# Designing a minibinder for a Nevskia oxidative damage protection protein

A tryptophan, with its broad aromatic ring, is the landmark of this site on the oxidative damage protection protein from Nevskia. The site also takes in a proline-rich loop and helical surfaces that mix hydrophobic and polar side chains. All structures and mutation effects here are inferred from computer predictions, not measured.

Target sequence: MEAEGLPRPPVPGDLGQRIYEQVSKQAWAEWIAHQTRLINEMRLSLAEAESRKLLMTELEKFFFGGGELTKTSYIPPKKA

Starting minibinder, 78 residues: SDFSPEDERLIRLAARAFKRDPRRFRRLFKRLIRRNVPVSDREAREMVEFFAGFYFAVDDEEEMVRRARFFLRAARRR

Each candidate makes one mutation in the binder and is compared with the running best, on which it is built.

## 1. p.Phe70Glu

Problem: Phe70, in binder helix 4, rests against target Thr36, Ile39 and Asn40. Does p.Phe70Glu tend to improve or spoil predicted binding?

Solution: It tends to spoil it. Glu70 finds no steady partner on the target. A charged carboxylate is probably a poor substitute for a ring that covers nonpolar surface.

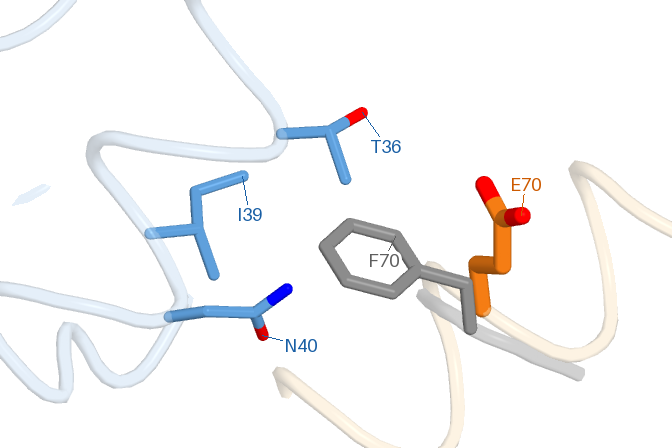
The p.Phe70Glu site, with the old side chain gray, the new one orange, and target Thr36, Ile39 and Asn40 blue. Only one of the repeated predictions is pictured each time, with dashes for its possible hydrogen bonds; some don't hold up in repeat predictions, and the text doesn't count them.

## 2. p.Phe54Met

Problem: Phe54, in binder helix 3, nestles among target Val11, Trp28, Trp31, Ile32, Gln35, Met56 and Leu59, with a backbone hydrogen bond to Trp28. Is p.Phe54Met a gain or a loss for predicted binding?

Solution: Seemingly a gain, and it is carried forward. Met54 keeps the backbone bond and touches just Trp28, Ile32 and Gln35, while binder Arg77 loses a hydrogen bond to the target Leu44 backbone. A flexible chain may fit this hollow more comfortably than a rigid ring.

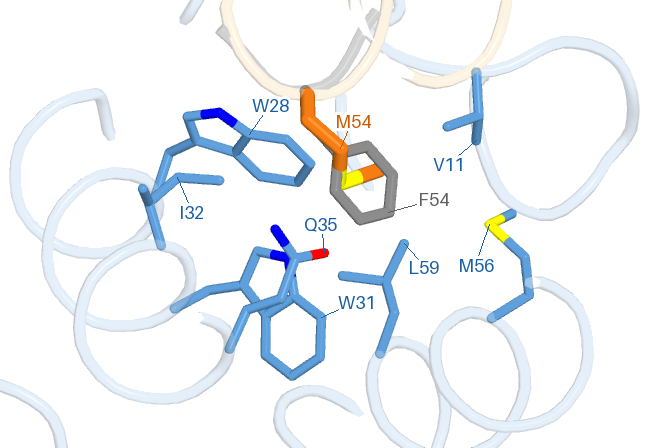
Mutation p.Phe54Met among target residues including Trp28, Trp31, Ile32 and Gln35.

## 3. p.Met54Gln

Problem: Binder Met54 now lies against target Trp28, Ile32 and Gln35. Is p.Met54Gln predicted to outperform the running best at binding?

Solution: No, they perform alike, so methionine stays. Gln54 retains the backbone bond to Trp28 and trades the packing for hydrogen bonds to target Trp31 and Gln35. The hollow apparently accepts a slim, flexible chain, whether polar or nonpolar.

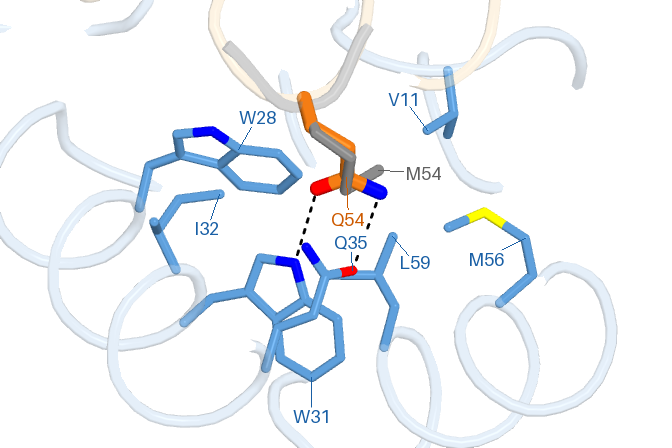
Mutation p.Met54Gln with target Trp28, Trp31, Gln35 and their neighbors.

## 4. p.Ala68Leu

Problem: Ala68, in binder helix 4, has no lasting contact with the target. Would p.Ala68Leu be expected to bind better or worse than the running best?

Solution: Better, and it becomes the running best. Leu68 makes no steady target contact either, so direct packing cannot explain the result. Binder Lys19 no longer sits close to the similarly positive target Arg8. Leucine might adjust the binder's own packing and ease that repulsion.

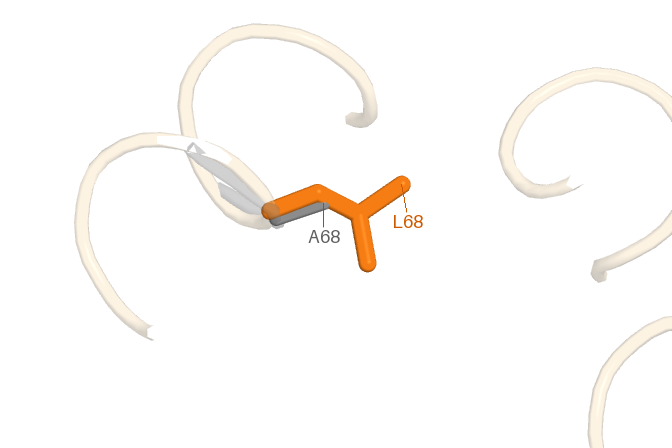
Mutation p.Ala68Leu, with no target residue near enough to draw.

## 5. p.Ala74Leu

Problem: Ala74, in binder helix 4, touches target Leu46, and their backbones share a hydrogen bond. Good or bad for predicted binding: p.Ala74Leu?

Solution: Bad, by a wide margin. Leu74 reaches target Ile39 and Leu46, but the backbone bond disappears and binder Phe70 loses touch with Ile39. The bulkier side chain probably props apart backbones that need to lie close.

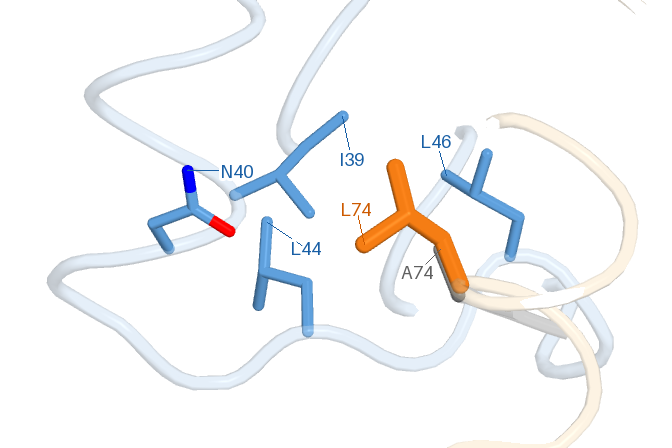
Mutation p.Ala74Leu beside target Ile39, Asn40, Leu44 and Leu46.

## 6. p.Phe70Ala

Problem: In the running best, binder Phe70 covers target Thr36 and Ile39. Is p.Phe70Ala predicted to improve or spoil binding?

Solution: It is predicted to spoil it. Ala70 has no steady hold on the target, and binder Arg77 loses its hydrogen bond to the Ile39 backbone. Since neutral alanine falls behind as glutamate does, losing the ring's packing seems costly even without an added charge.

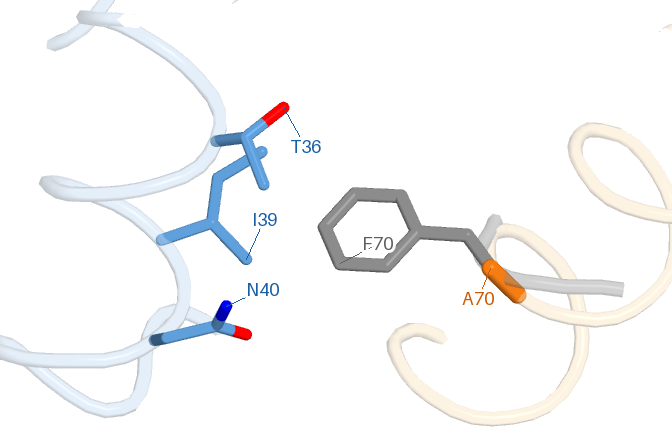
Mutation p.Phe70Ala opposite target Thr36, Ile39 and Asn40.

## 7. p.Phe70Tyr

Problem: Tyrosine adds a hydroxyl to the binder ring that covers target Thr36 and Ile39. Would you call p.Phe70Tyr a gain or a loss for modelled binding?

Solution: Seemingly a loss, so phenylalanine stays. Tyr70 keeps the packing and hydrogen-bonds to target Asn40, while binder Ala75 gains a backbone hydrogen bond to target Ser45. These contacts do not explain the loss. Perhaps stripping water from the hydroxyl costs more than the new bonds repay.

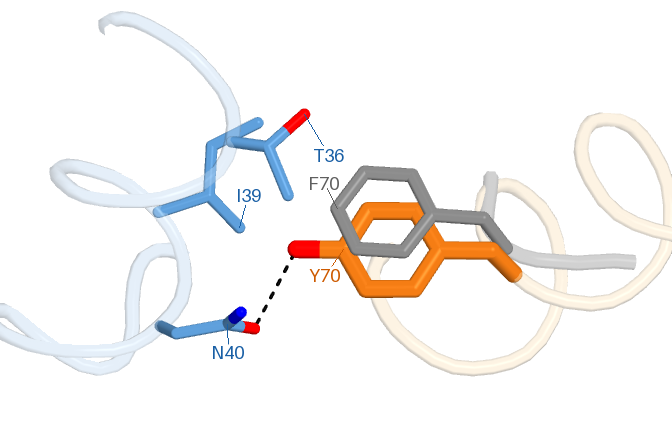
Mutation p.Phe70Tyr alongside target Thr36, Ile39 and Asn40.

## 8. p.Arg77Tyr

Problem: Arg77, in the binder's tail, touches target Arg43, hydrogen-bonds to the Ile39 backbone and has a backbone hydrogen bond to Ser45. Does p.Arg77Tyr outperform the running best in predicted binding?

Solution: No, they perform alike. Tyr77 lies across target Ile39, Arg43, Leu44 and Ser45, keeps the Ser45 bond and hydrogen-bonds to Asn40. Binder Ala75 also gains a backbone bond to Ser45. The extra contacts bring no clear benefit, possibly because a residue so near the chain's end contributes little.

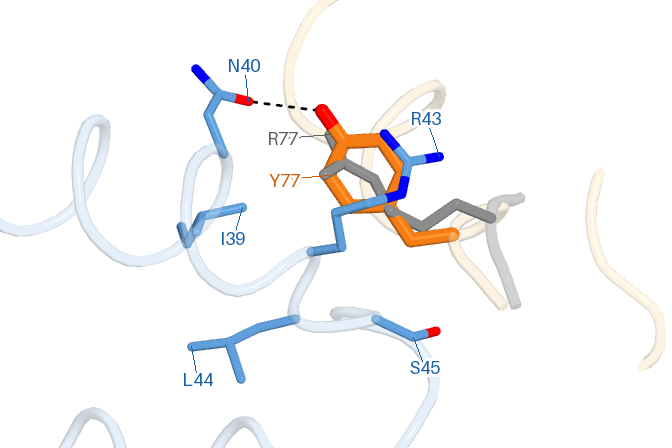
Mutation p.Arg77Tyr with target Ile39, Asn40, Arg43, Leu44 and Ser45.

## 9. p.Met54Phe

Problem: Binder Met54 touches target Ile32 and Gln35 and has its backbone bond to Trp28. With binder Leu68 present, would p.Met54Phe be expected to bind better or worse than the running best?

Solution: Worse. The ring adds contacts with target Val11, Trp31, Met56 and Leu59, and binder Tyr55 gains a hydrogen bond to target Gln35. However, binder Phe50 loses touch with target Met56. Crowding by the ring is a plausible cause, consistent with candidate 2.

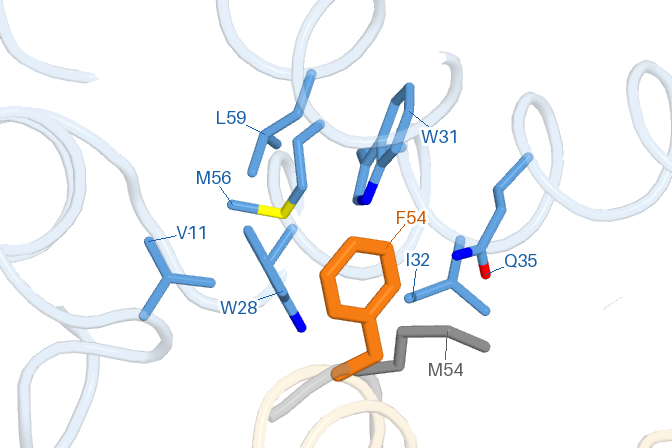
Mutation p.Met54Phe amid target residues including Val11, Trp31, Met56 and Leu59.

## 10. p.Arg78Asp

Problem: Arg78, at the binder's C-terminus, only grazes target Ser45 and Glu48. Good or bad for predicted binding: p.Arg78Asp?

Solution: Neither good nor bad. Asp78 has no steady target contact, and binder Arg77 loses its backbone bond to target Ser45. Tolerance of a charge reversal suggests that this end is only loosely engaged.

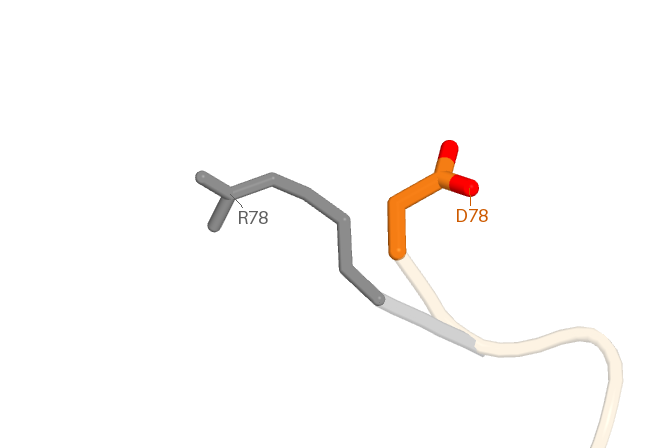
Mutation p.Arg78Asp, with no target residue within drawing range.

## 11. p.Phe56Lys

Problem: Phe56, in the binder loop after helix 3, spreads over target Leu6, Pro7, Arg8, Pro10 and Trp28. Does p.Phe56Lys tend to improve or spoil computed binding?

Solution: It seems to do neither, and the running best stands. Lys56 touches only Pro7 and Arg8, bringing its positive charge near that arginine's. Breaking even despite this suggests that the ring's broad coverage is dispensable.

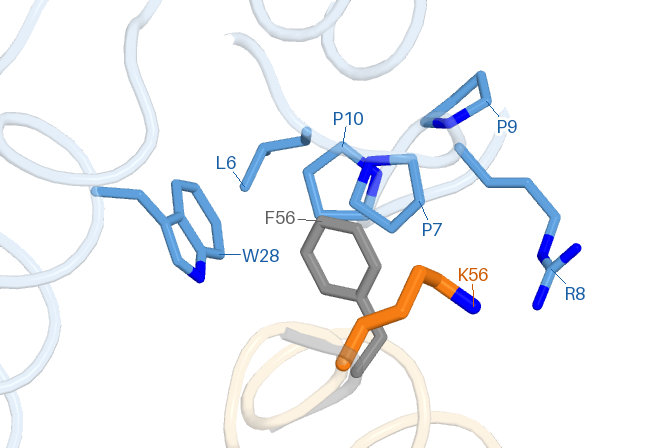
Mutation p.Phe56Lys by target Trp28 and the loop from Leu6 to Pro10.

## 12. p.Phe50Thr

Problem: Phe50, in binder helix 3, presses against target Arg52, Leu55 and Met56. In your view, is p.Phe50Thr a gain or a loss for predicted binding?

Solution: Seemingly a loss. Thr50 reaches only Arg52. Short, polar threonine probably cannot cover the hydrophobic patch formed by the target's leucine and methionine.

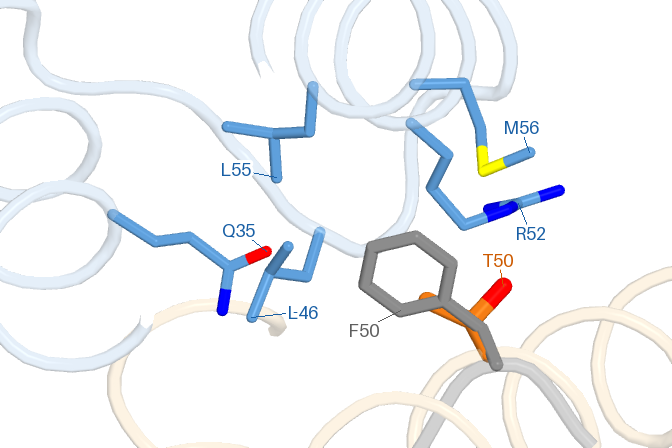
Mutation p.Phe50Thr facing target Gln35, Leu46, Arg52, Leu55 and Met56.

## 13. p.Ala74Ile

Problem: Binder Ala74 still sits against target Leu46, backbone bonded to backbone. Is p.Ala74Ile predicted to outperform the running best at binding?

Solution: No, it underperforms. Ile74 touches target Ile39 and Leu46 but gives up the backbone hydrogen bond. The setback is smaller than leucine's, yet both suggest too little room for a large side chain.

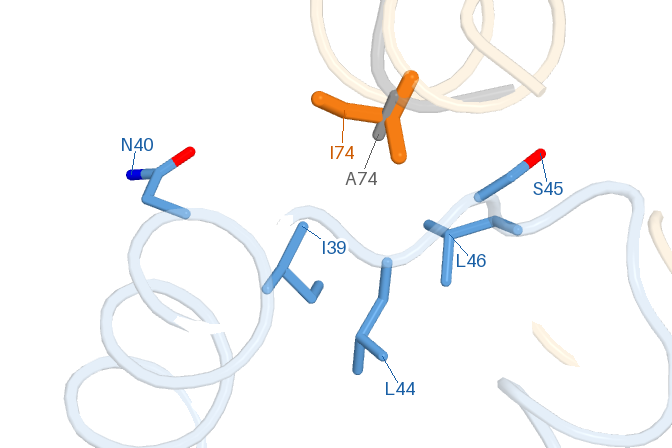
Mutation p.Ala74Ile near target Ile39, Asn40, Leu44, Ser45 and Leu46.

## 14. p.Phe56Val

Problem: Binder Phe56 spans target Leu6, Pro7, Arg8, Pro10 and Trp28. Would p.Phe56Val be expected to bind better or worse than the running best?

Solution: Better, and it is carried forward. Val56 touches just Pro7 and Arg8, as lysine does, but without the like charge. Removing the bulky ring may help the binder loop settle, a benefit that lysine's repulsion could cancel.

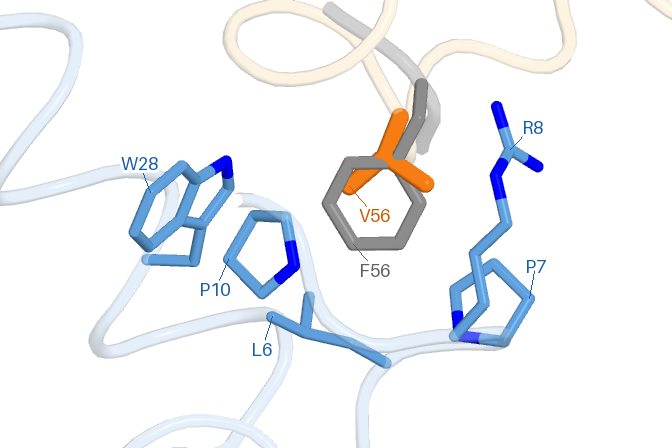
Mutation p.Phe56Val with target Leu6, Pro7, Arg8, Pro10 and Trp28.

## 15. p.Arg77His

Problem: Binder Arg77 leans on target Arg43 and hydrogen-bonds to the Ile39 backbone. Good or bad for modelled binding: p.Arg77His?

Solution: Neither, so arginine stays. His77 contacts target Ile39, Arg43, Leu44 and Ser45 and hydrogen-bonds to the Leu44 backbone, while binder Tyr55 loses touch with target Ile32. As with tyrosine, broader contact from the tail appears to matter little.

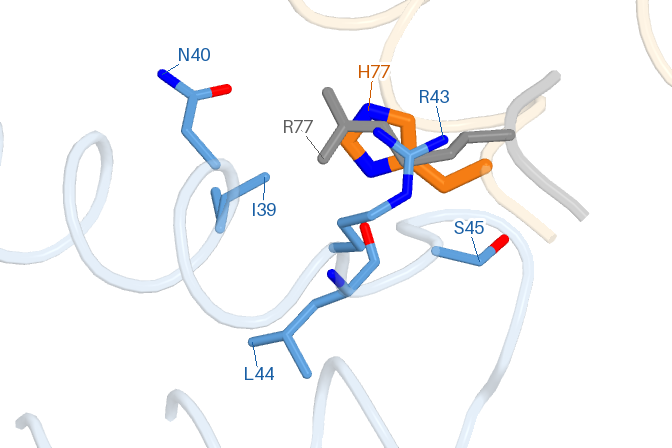
Mutation p.Arg77His beside target Ile39, Asn40, Arg43, Leu44 and Ser45.

## 16. p.Arg77Lys

Problem: Lysine preserves the charge of binder Arg77, which meets target Arg43 and the Ile39 backbone. Does p.Arg77Lys tend to improve or spoil predicted binding?

Solution: It seems to do neither, and is not adopted. Lys77 makes no lasting target contact at all, which supports the inference that the interface depends little on this side chain.

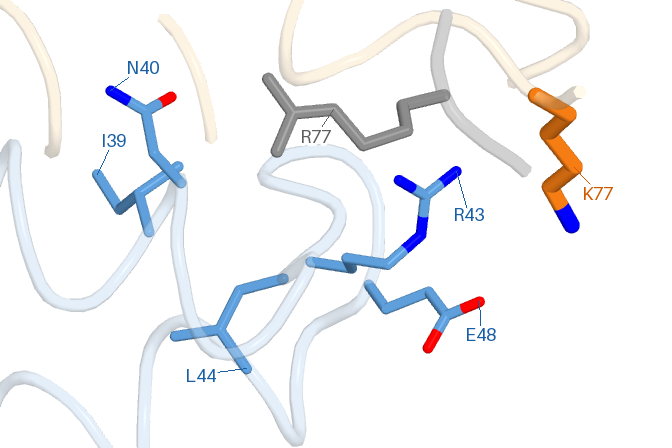
Mutation p.Arg77Lys with target Ile39, Asn40, Arg43, Leu44 and Glu48.

## What this target wants from a binder

The best design overall carries p.Phe54Met, p.Ala68Leu and p.Phe56Val. It is predicted to bind far better than the start, with a confidently modelled interface.

Final sequence: SDFSPEDERLIRLAARAFKRDPRRFRRLFKRLIRRNVPVSDREAREMVEFFAGMYVAVDDEEEMVRRLRFFLRAARRR

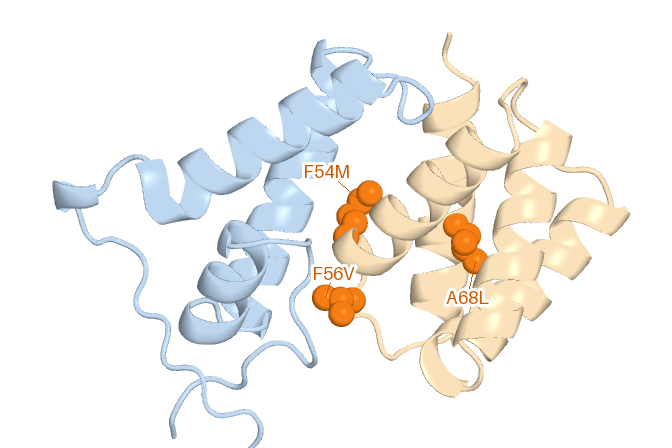
The whole final complex, with the target pale blue, the binder pale orange and side chains that differ from the start as orange spheres.

The predictions favor phenylalanine at binder position 50, against target Arg52, Leu55 and Met56, and at binder position 70, against target Thr36 and Ile39. They favor a small alanine at binder position 74, where the backbone bonds to target Leu46. Binder position 54 does best with flexible methionine or glutamine beside target Trp28, and position 56 with compact, uncharged valine against target Pro7 and Arg8. Binder Leu68 appears to help indirectly.

Modelled salt bridges join binder Glu46 to target Arg52 and binder Asp59 to target Lys25, though no candidate tests them. Binder positions 77 and 78 tolerate every replacement tried, although Arg78 pairs with target Glu48 in the final model.

The predictions argue against bulk at binder position 74, phenylalanine at 54 or 56, a short polar residue at 50, and removing or hydroxylating the ring at 70. Across this site, they favor side chains that fit the available space over those that simply touch more of the target.